# A nanobody against a Clostridiales anti-sigma regulatory factor

The target is an anti-sigma regulatory factor from a Clostridiales bacterium.

Target sequence: MNNDIITLIVPAKPEYVMIARLTSAAFASRLGFDVDQIEDIKMSVAEAIILILNQAVKPRELLIKFKHLNQDIHIDITGQGDWIETNISSQDIDHAQLSRYILGSMMDEVEFKTDNGIMRAICMHKGCGGSS

Starting nanobody binder, numbered sequentially along the chain: QVQLQESGGGLVQAGGSLRLSCKASGIIISDYIMTWYRQAPGKERELVALIINDRLADTVDSVKGRFTISRDNVQNTVYLEMNNLKPEDTAVYYCNAAKSLEYPWYWGQGTQVTVSS

Structure prediction before any mutation:
Amino acid sequence: MNNDIITLIVPAKPEYVMIARLTSAAFASRLGFDVDQIEDIKMSVAEAIILILNQAVKPRELLIKFKHLNQDIHIDITGQGDWIETNISSQDIDHAQLSRYILGSMMDEVEFKTDNGIMRAICMHKGCGGSS
Amino acid sequence: QVQLQESGGGLVQAGGSLRLSCKASGIIISDYIMTWYRQAPGKERELVALIINDRLADTVDSVKGRFTISRDNVQNTVYLEMNNLKPEDTAVYYCNAAKSLEYPWYWGQGTQVTVSS
């Protein structure tokens, strides 16, 4: 049961979404997920980051952990560092509706960890589909 | 220049049907998450339906079984088939194209759907 953990720390900026997506794809591929499942995982990572960034406050950094546990991929995205006030638009609210729906559709389980109305972390997992 | 042009709205009696179209230019819709939102007077804009890639096309619970989203990649057009319309479906319907935060979201101007009793 000694499963590797990959940890990324990136600035909480849209420019770094691609690094998280590519890491998720590489890890999921190594774990035996198929092409469609990998696309779902990549999109879920991107949308989870979007949810954290599009709030009244956003963190300085994102801590992203990828774990292989019980034949599933587990992905924890946590905001850390100083949280700085942002300007929220009506577009951000619309985006959050979409992101939540996408996550629930593509991942087997999604947990939103909220503190004082601010989403601090998102924890999600997906099975390889062959768990029979 | 990116443009999303909705059409197909109008006045219809309860129980009736409408088909909304969203023709896109300046983007290739298969690269985007295409969605329909609606906004009733005095209400927040709400998600209605989304279509992503070839594997996910879905609607929110309140319209499940009555509305269907689809797309035609050759015509670069997204559709919302609306059946068994109810007065509570009355709203301005907006087409949206979204990608990651790295790219702006695009909105249409909206098309009015009015369902009379």
């Amino acid at each position: 049961m000694n499963n590797d953990i990959i940890t990324l720390i990136v600035p909480a900026k849209p420019e770094y979404v691609m690094i998280a997506r590519l890491t998720s794809a590489a890890f999921a591929s190594r774990l035996g997920f198929d092409v469609d499942q990998i696309e779902d995982i990549k999109m879920s990572v991107a949308e989870a980051i979007i949810l954290i960034l599009n709030q009244a406050v956003k963190p300085r950094e994102l801590l992203i952990k990828f774990k292989h546990l019980n034949q599933d991929i587990h992905i924890d995205i946590t905001g850390q560092g100083d949280w700085i006030e942002t300007n929220i638009s009506s577009q951000d609210i619309d985006h959050a509706q979409l992101s939540r729906y996408i996550l629930g559709s593509m991942m087997d389980e999604v947990e939103f960890k909220t503190d004082n109305g601010i989403m601090r972390a998102i924890c999600m997992h997906k099975g390889c589909g062959g768990s029979s | 220049q990116v443009q999303l042009q909705e059409s197909g709205g109008g006045l219809v009696q309860a129980g009736g049907s409408l088909r909304l179209s969203c023709k896109a230019s300046g983007i290739i819709i298969s690269d985007y998450i295409m969605t329909w939102y609606r906004q009733a007077p005095g209400k927040e804009r709400e998600l209605v339906a989304l279509i992503i890639n070839d594997r996910l096309a879905d609607t929110v619970d309140s319209v499940k079984g009555r509305f269907t989203i689809s797309r035609d990649n050759v015509q670069n057009t997204v559709y919302l088939e609306m059946n068994n319309l109810k007065p509570e479906d009355t709203a301005v319907y907006y087409c949206n194209a979204a990608k990651s935060l790295e790219y702006p979201w695009y909105w249409g101007q909206g098309t009015q759907v009015t369902v009379s009793s």

Every structure and every effect on binding described here comes from computational prediction, not measurement.

## The patch around the target's L98

Trial 1 makes the binder swap W105M in CDR3, and is predicted to leave the association about level with the starting design. The tryptophan rests against the target's D94, H95 and L98. Methionine keeps the first two, touches the target's Q91 and hydrogen-bonds to it through the backbone, while both it and binder T35 lose touch with target L98. The gains and losses appear to cancel, and the starting design remains the current lead.

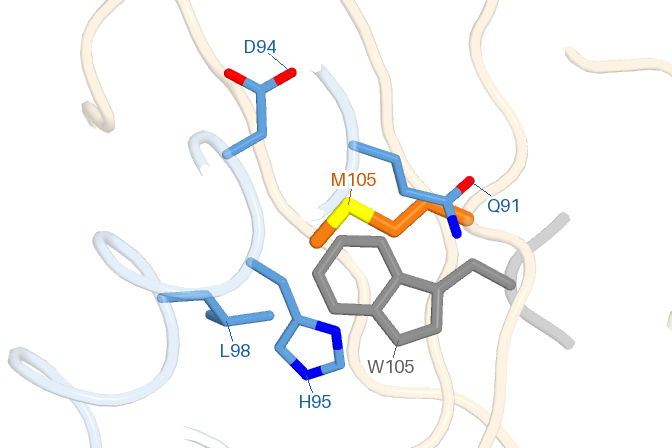
W105M beside target Q91, D94, H95 and L98, with the old side chain gray, the new one orange and target residues blue. Only one of the repeated predictions is pictured each time, with dashes for its possible hydrogen bonds; the description keeps to bonds found in a majority of the models.

In trial 2, the CDR1 variant I33L is expected to bind less strongly. Leucine keeps isoleucine's contact with target L98 and adds target I102, so the contacts do not explain the decline. The swap is dropped.

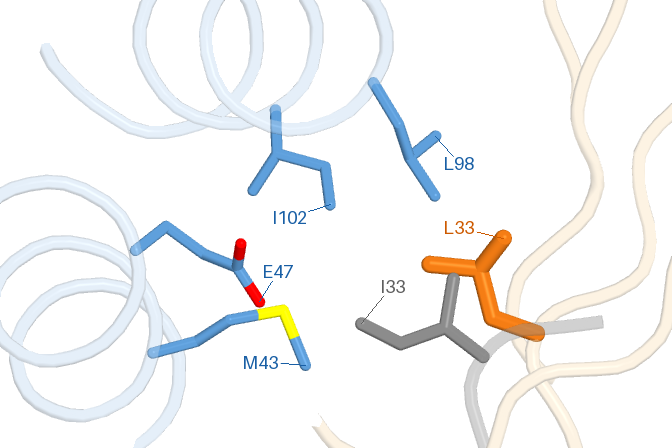
I33L with target M43, E47, L98 and I102.

## CDR2 and CDR3 along the target's helices

Trial 3 combines R55L and W105N, and the prediction is that binding weakens sharply. Binder R55, in CDR2, forms salt bridges with target D36 and D40 and a hydrogen bond to the backbone of D36. Leucine's side chain can do neither, and asparagine offers little of tryptophan's nonpolar surface. No reliable binding arrangement emerges, and the blame cannot be divided.

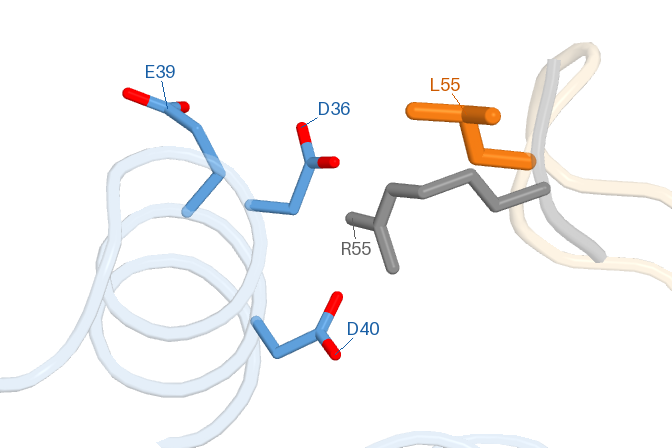
R55L with target D36, E39 and D40.

For predicted binding, trial 4's pairing of D58Y and W105E is highly detrimental. Binder D58, in CDR2, lies against target Y101 and hydrogen-bonds to it. In the variant the nanobody shifts, its new tyrosine meets target L98 instead, and its I33 and T35 lose that leucine. The glutamate finds no stable partner, perhaps because a negative charge is unwelcome near target D94.

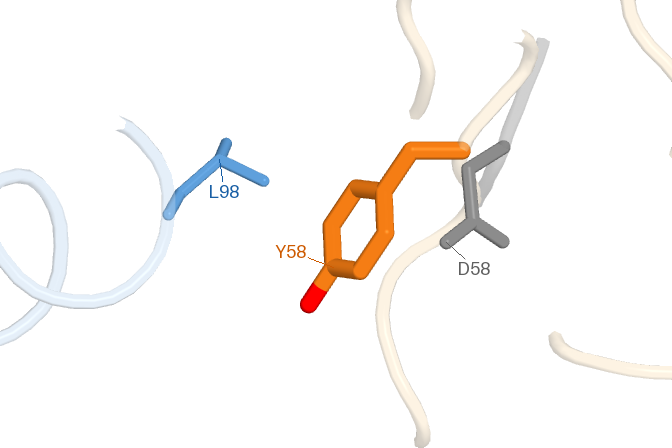
D58Y with target L98, the old binder overlaid on the new pose.

With trial 5's swap, S100N, binding is expected to stay about level. The CDR3 serine only grazes target I50, and asparagine makes no lasting contact, so little is lost or gained. The current lead stands.

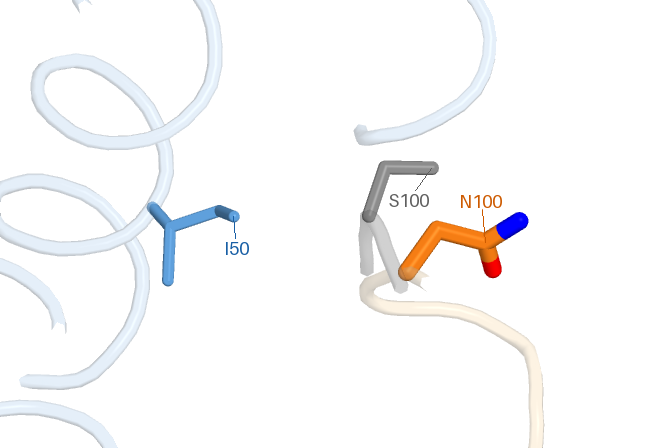
S100N with target I50.

Trial 6 introduces R55Y and D58I, which are predicted to weaken the association greatly relative to the current lead. Tyrosine still touches target D36 but cannot form salt bridges. Isoleucine trades target Y101 for target S105, and binder T59 also loses its backbone hydrogen bond to that tyrosine. New CDR3 contacts apparently fail to offset the loss of both polar anchors.

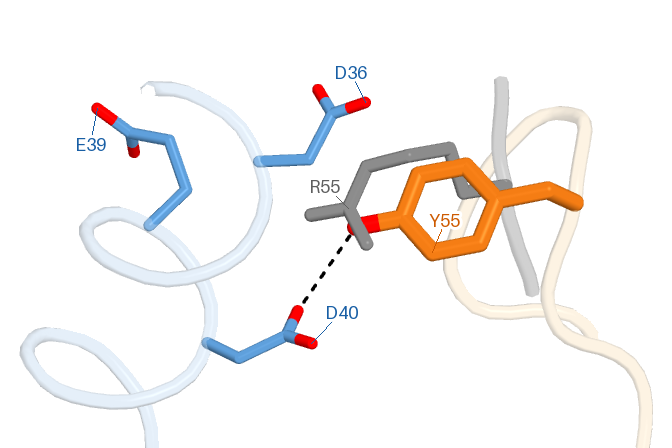
R55Y with target D36, E39 and D40.

Trial 7's variant, R55N with E102N, is expected to bind far less strongly, and yields no trustworthy model of the complex. Binder E102 has no stable target contact to lose, so suspicion falls on removing the positive charge that faces target D36 and D40, although neither swap is tested alone.

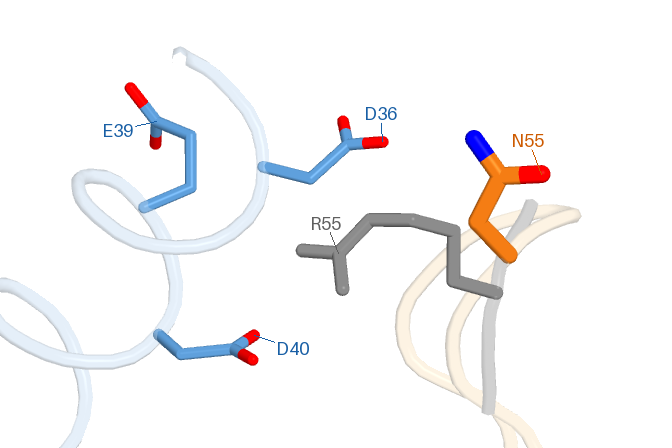
R55N with target D36, E39 and D40.

Trial 8 tests W105Q by itself, and the prediction is a large loss of binding. Glutamine hydrogen-bonds to target H95 but gives up tryptophan's packing against target D94, H95 and L98. Since methionine is tolerated here and is similar in length to glutamine, the position seems to need nonpolar surface more than a ring or a hydrogen bond.

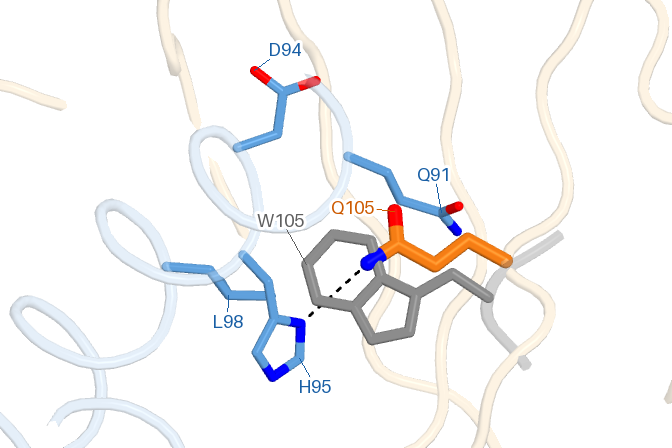
W105Q with target Q91, D94, H95 and L98.

In trial 9, D58N together with W105Q is also highly detrimental to predicted binding. The asparagine leaves target Y101 and merely brushes target S105, the glutamine again bonds to target H95, and binder I33 and T35 come away from target L98. W105Q is damaging enough alone that the cost of D58N cannot be read. None of the swaps so far is carried forward.

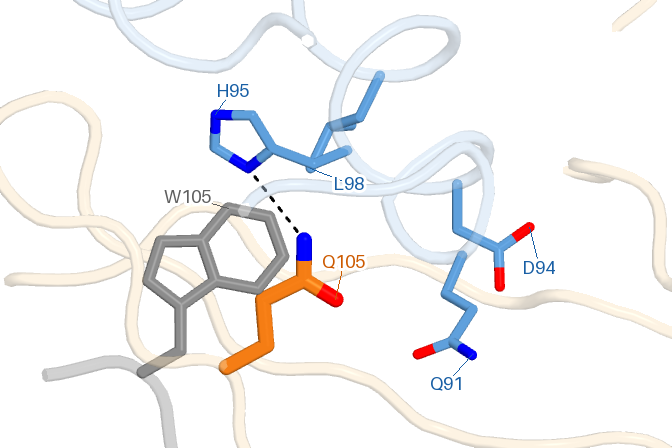
W105Q with target Q91, D94, H95 and L98.

## The CDR3 loop between the target's E47 and H95

Trial 10 brings in S100T and P104I, and binding is expected to increase. Where serine only skims target I50, threonine sits against target E47 and hydrogen-bonds to it. Binder L101 also gains target A46. Threonine keeps the hydroxyl and adds a methyl group, which may seat it better than serine or asparagine. Position 104 has no stable contact before or after, but removing proline could reshape the loop, so the credit stays with the pair. This design becomes the current lead.

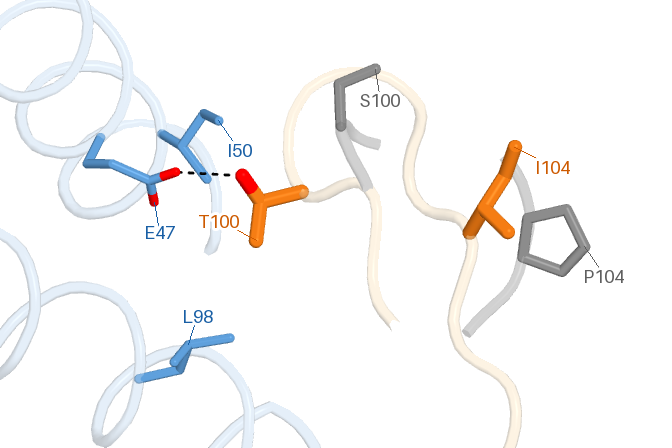
S100T and P104I with target E47, I50 and L98, the old binder overlaid on the new pose.

Trial 11 returns to W105M, which is predicted to make little difference relative to the new lead. Methionine touches target D94 and H95, giving up tryptophan's hydrogen bond to H95 and its contact with target L98. Binder Y37 loses its hold on target D94, while binder T100 reaches target L98 and binder I33 reaches target M43. The exchange looks even, and tryptophan stays.

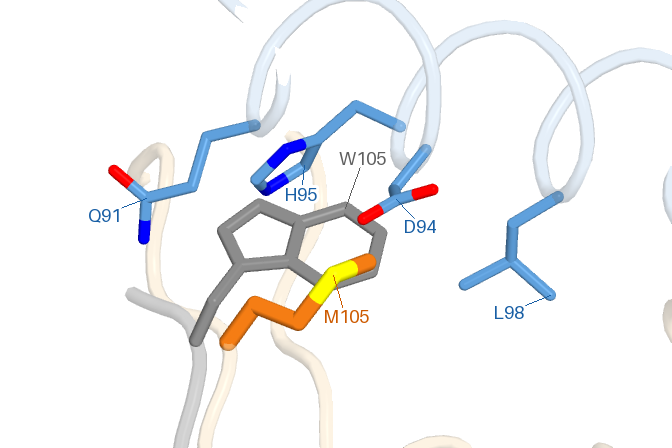
W105M with target Q91, D94, H95 and L98.

## The CDR1 and CDR2 face

In trial 12, the R55K variant is expected to bind more strongly. Arginine forms salt bridges with target D36 and D40, whereas lysine bridges only to D40 and lies against target M106. Unlike leucine, tyrosine or asparagine, it preserves the positive charge, and its slim, flexible chain may fit better beside the methionine. R55K joins the current lead.

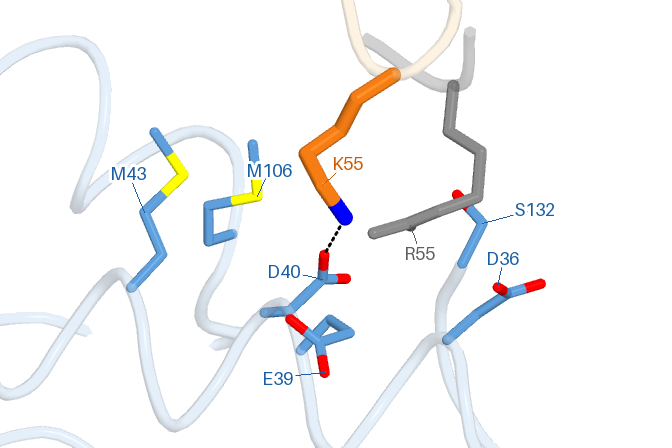
R55K with target D36, E39, D40, M43 and M106.

Trial 13 pairs D58T with W105M, and the prediction is much weaker binding. Threonine loses aspartate's hydrogen bond and packing with target Y101, and only just reaches target S105. Methionine shows the same contacts as in trial 11, with binder Y37 again releasing target D94. Because W105M alone is neutral in earlier leads, D58T is the likelier cause, though it is not isolated. The pair is discarded.

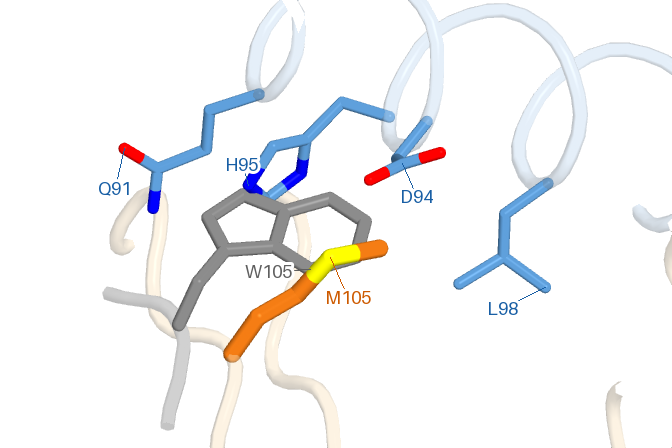
W105M with target Q91, D94, H95 and L98.

Trial 14's swaps, T35L and L50Q, are severely detrimental to predicted binding, leaving no dependable pose. In the current lead, binder T35 touches target L98, and binder L50 covers target L98 and Y101. A larger residue at 35 may crowd this hydrophobic patch, and glutamine at 50 may bury a polar group in it. Either could be responsible, and neither is kept.

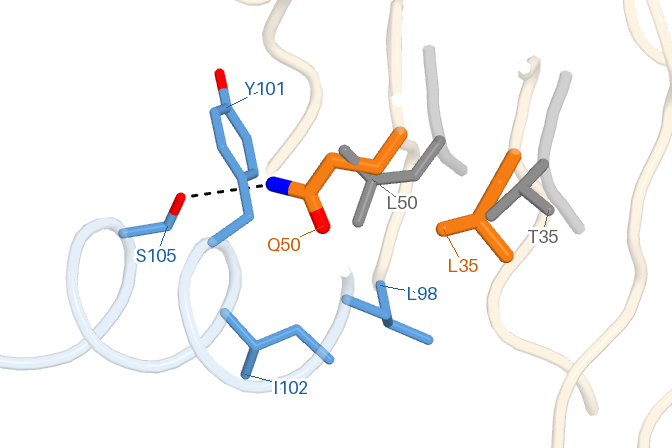
T35L and L50Q with target L98, Y101, I102 and S105.

## CDR3 from the target's R21 to Q91

With L101R in trial 15, binding is expected to decrease. The binder's leucine nestles against target R21, A46 and I50. Arginine loses I50 and brings its positive charge close to that of R21, while binder Y103 loses a hydrogen bond to target D92. Charge repulsion and poorer packing are plausible causes, and leucine is retained.

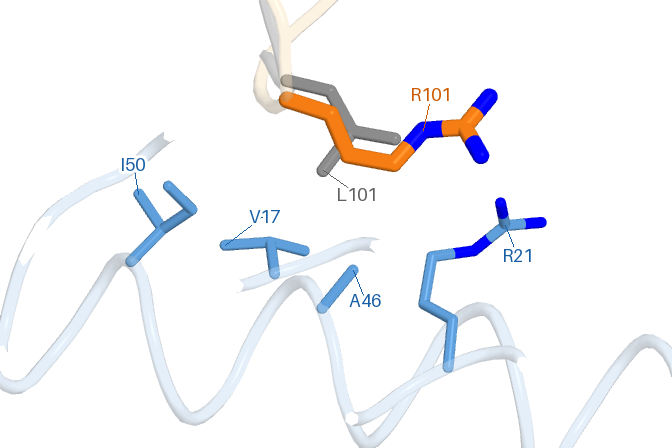
L101R with target V17, R21, A46 and I50.

Trial 16 makes the swap K99R, which is predicted to leave the association essentially unaltered. Neither side chain holds a steady contact with the target, and the charge is conserved. Binder L101 picks up target V17 without evident benefit, so the current lead is unchanged.

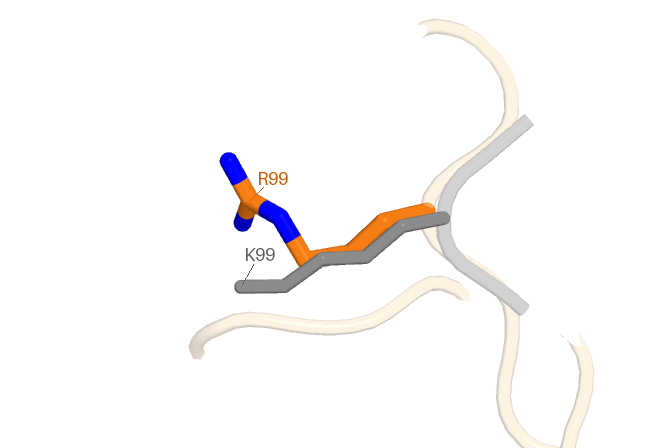
K99R, with no target residue close enough to be drawn.

Trial 17's variant, E102P with W105M, is expected to bind more strongly. Position 102 has no stable target contact as either residue, and methionine keeps target Q91 and H95 while exchanging L98 for D94. Binder T100 gains target A46 and I50, binder L101 lets go of A46, and binder K55 hydrogen-bonds to the backbone of target D36. Proline may steady the loop, but with W105M untested alone in this lead, the gain belongs to the pair. Both swaps are kept.

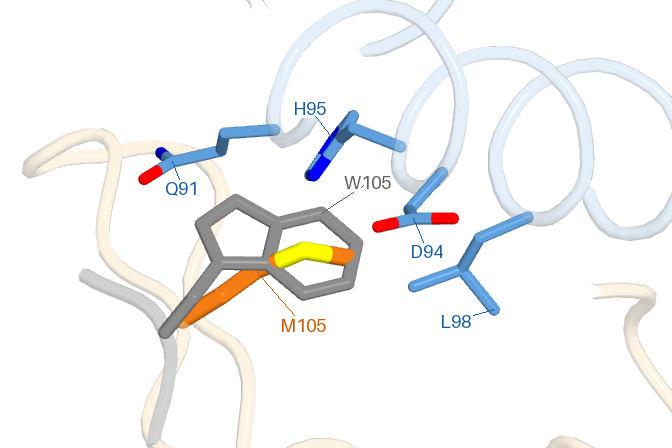
W105M with target Q91, D94, H95 and L98.

## The whole interface

The best design carries R55K, S100T, E102P, P104I and W105M. It is predicted to bind far better than the starting nanobody, and its interface is modelled with confidence.

Final sequence: QVQLQESGGGLVQAGGSLRLSCKASGIIISDYIMTWYRQAPGKERELVALIINDKLADTVDSVKGRFTISRDNVQNTVYLEMNNLKPEDTAVYYCNAAKTLPYIMYWGQGTQVTVSS

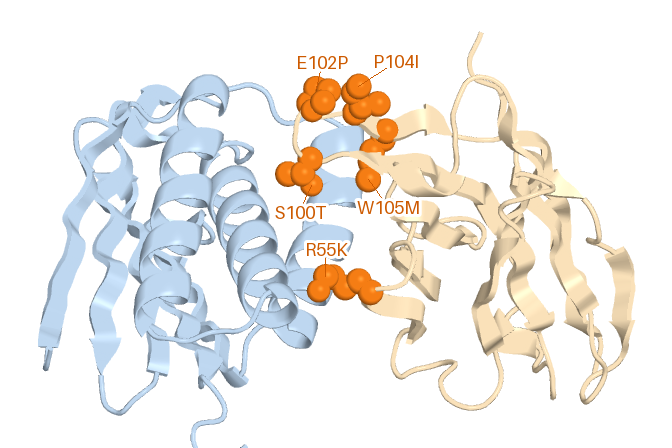
The final complex, with the target pale blue, the binder pale orange and side chains that differ from the start as orange spheres.

The predictions favor a binder that covers the target's L98 and Y101 with a close-fitting, largely nonpolar surface, supplied here by I33, T35, L47 and L50. Shape seems to matter, since even leucine at 33 fares worse. Binder Y37, R45 and W107, never varied, hold the target's D94 alongside this patch.

In CDR2, they favor a positive charge at 55 facing target D40 and D36, with lysine ahead of arginine, and aspartate at 58 bonded to target Y101. Every design lacking either feature fares much worse, though always with a second swap present.

In CDR3, they favor threonine at 100 against target E47 and an uncharged, hydrophobic residue at 101 beside target R21. Binder Y103, also unvaried, bonds to target N54 and D92. Position 105 is best filled by methionine or tryptophan against target H95, and the preferred loop includes P102 and I104, which lack steady contacts and may act through its shape. The changes to avoid are a polar side chain at 105, a positive charge at 101, and loss of the CDR2 anchors.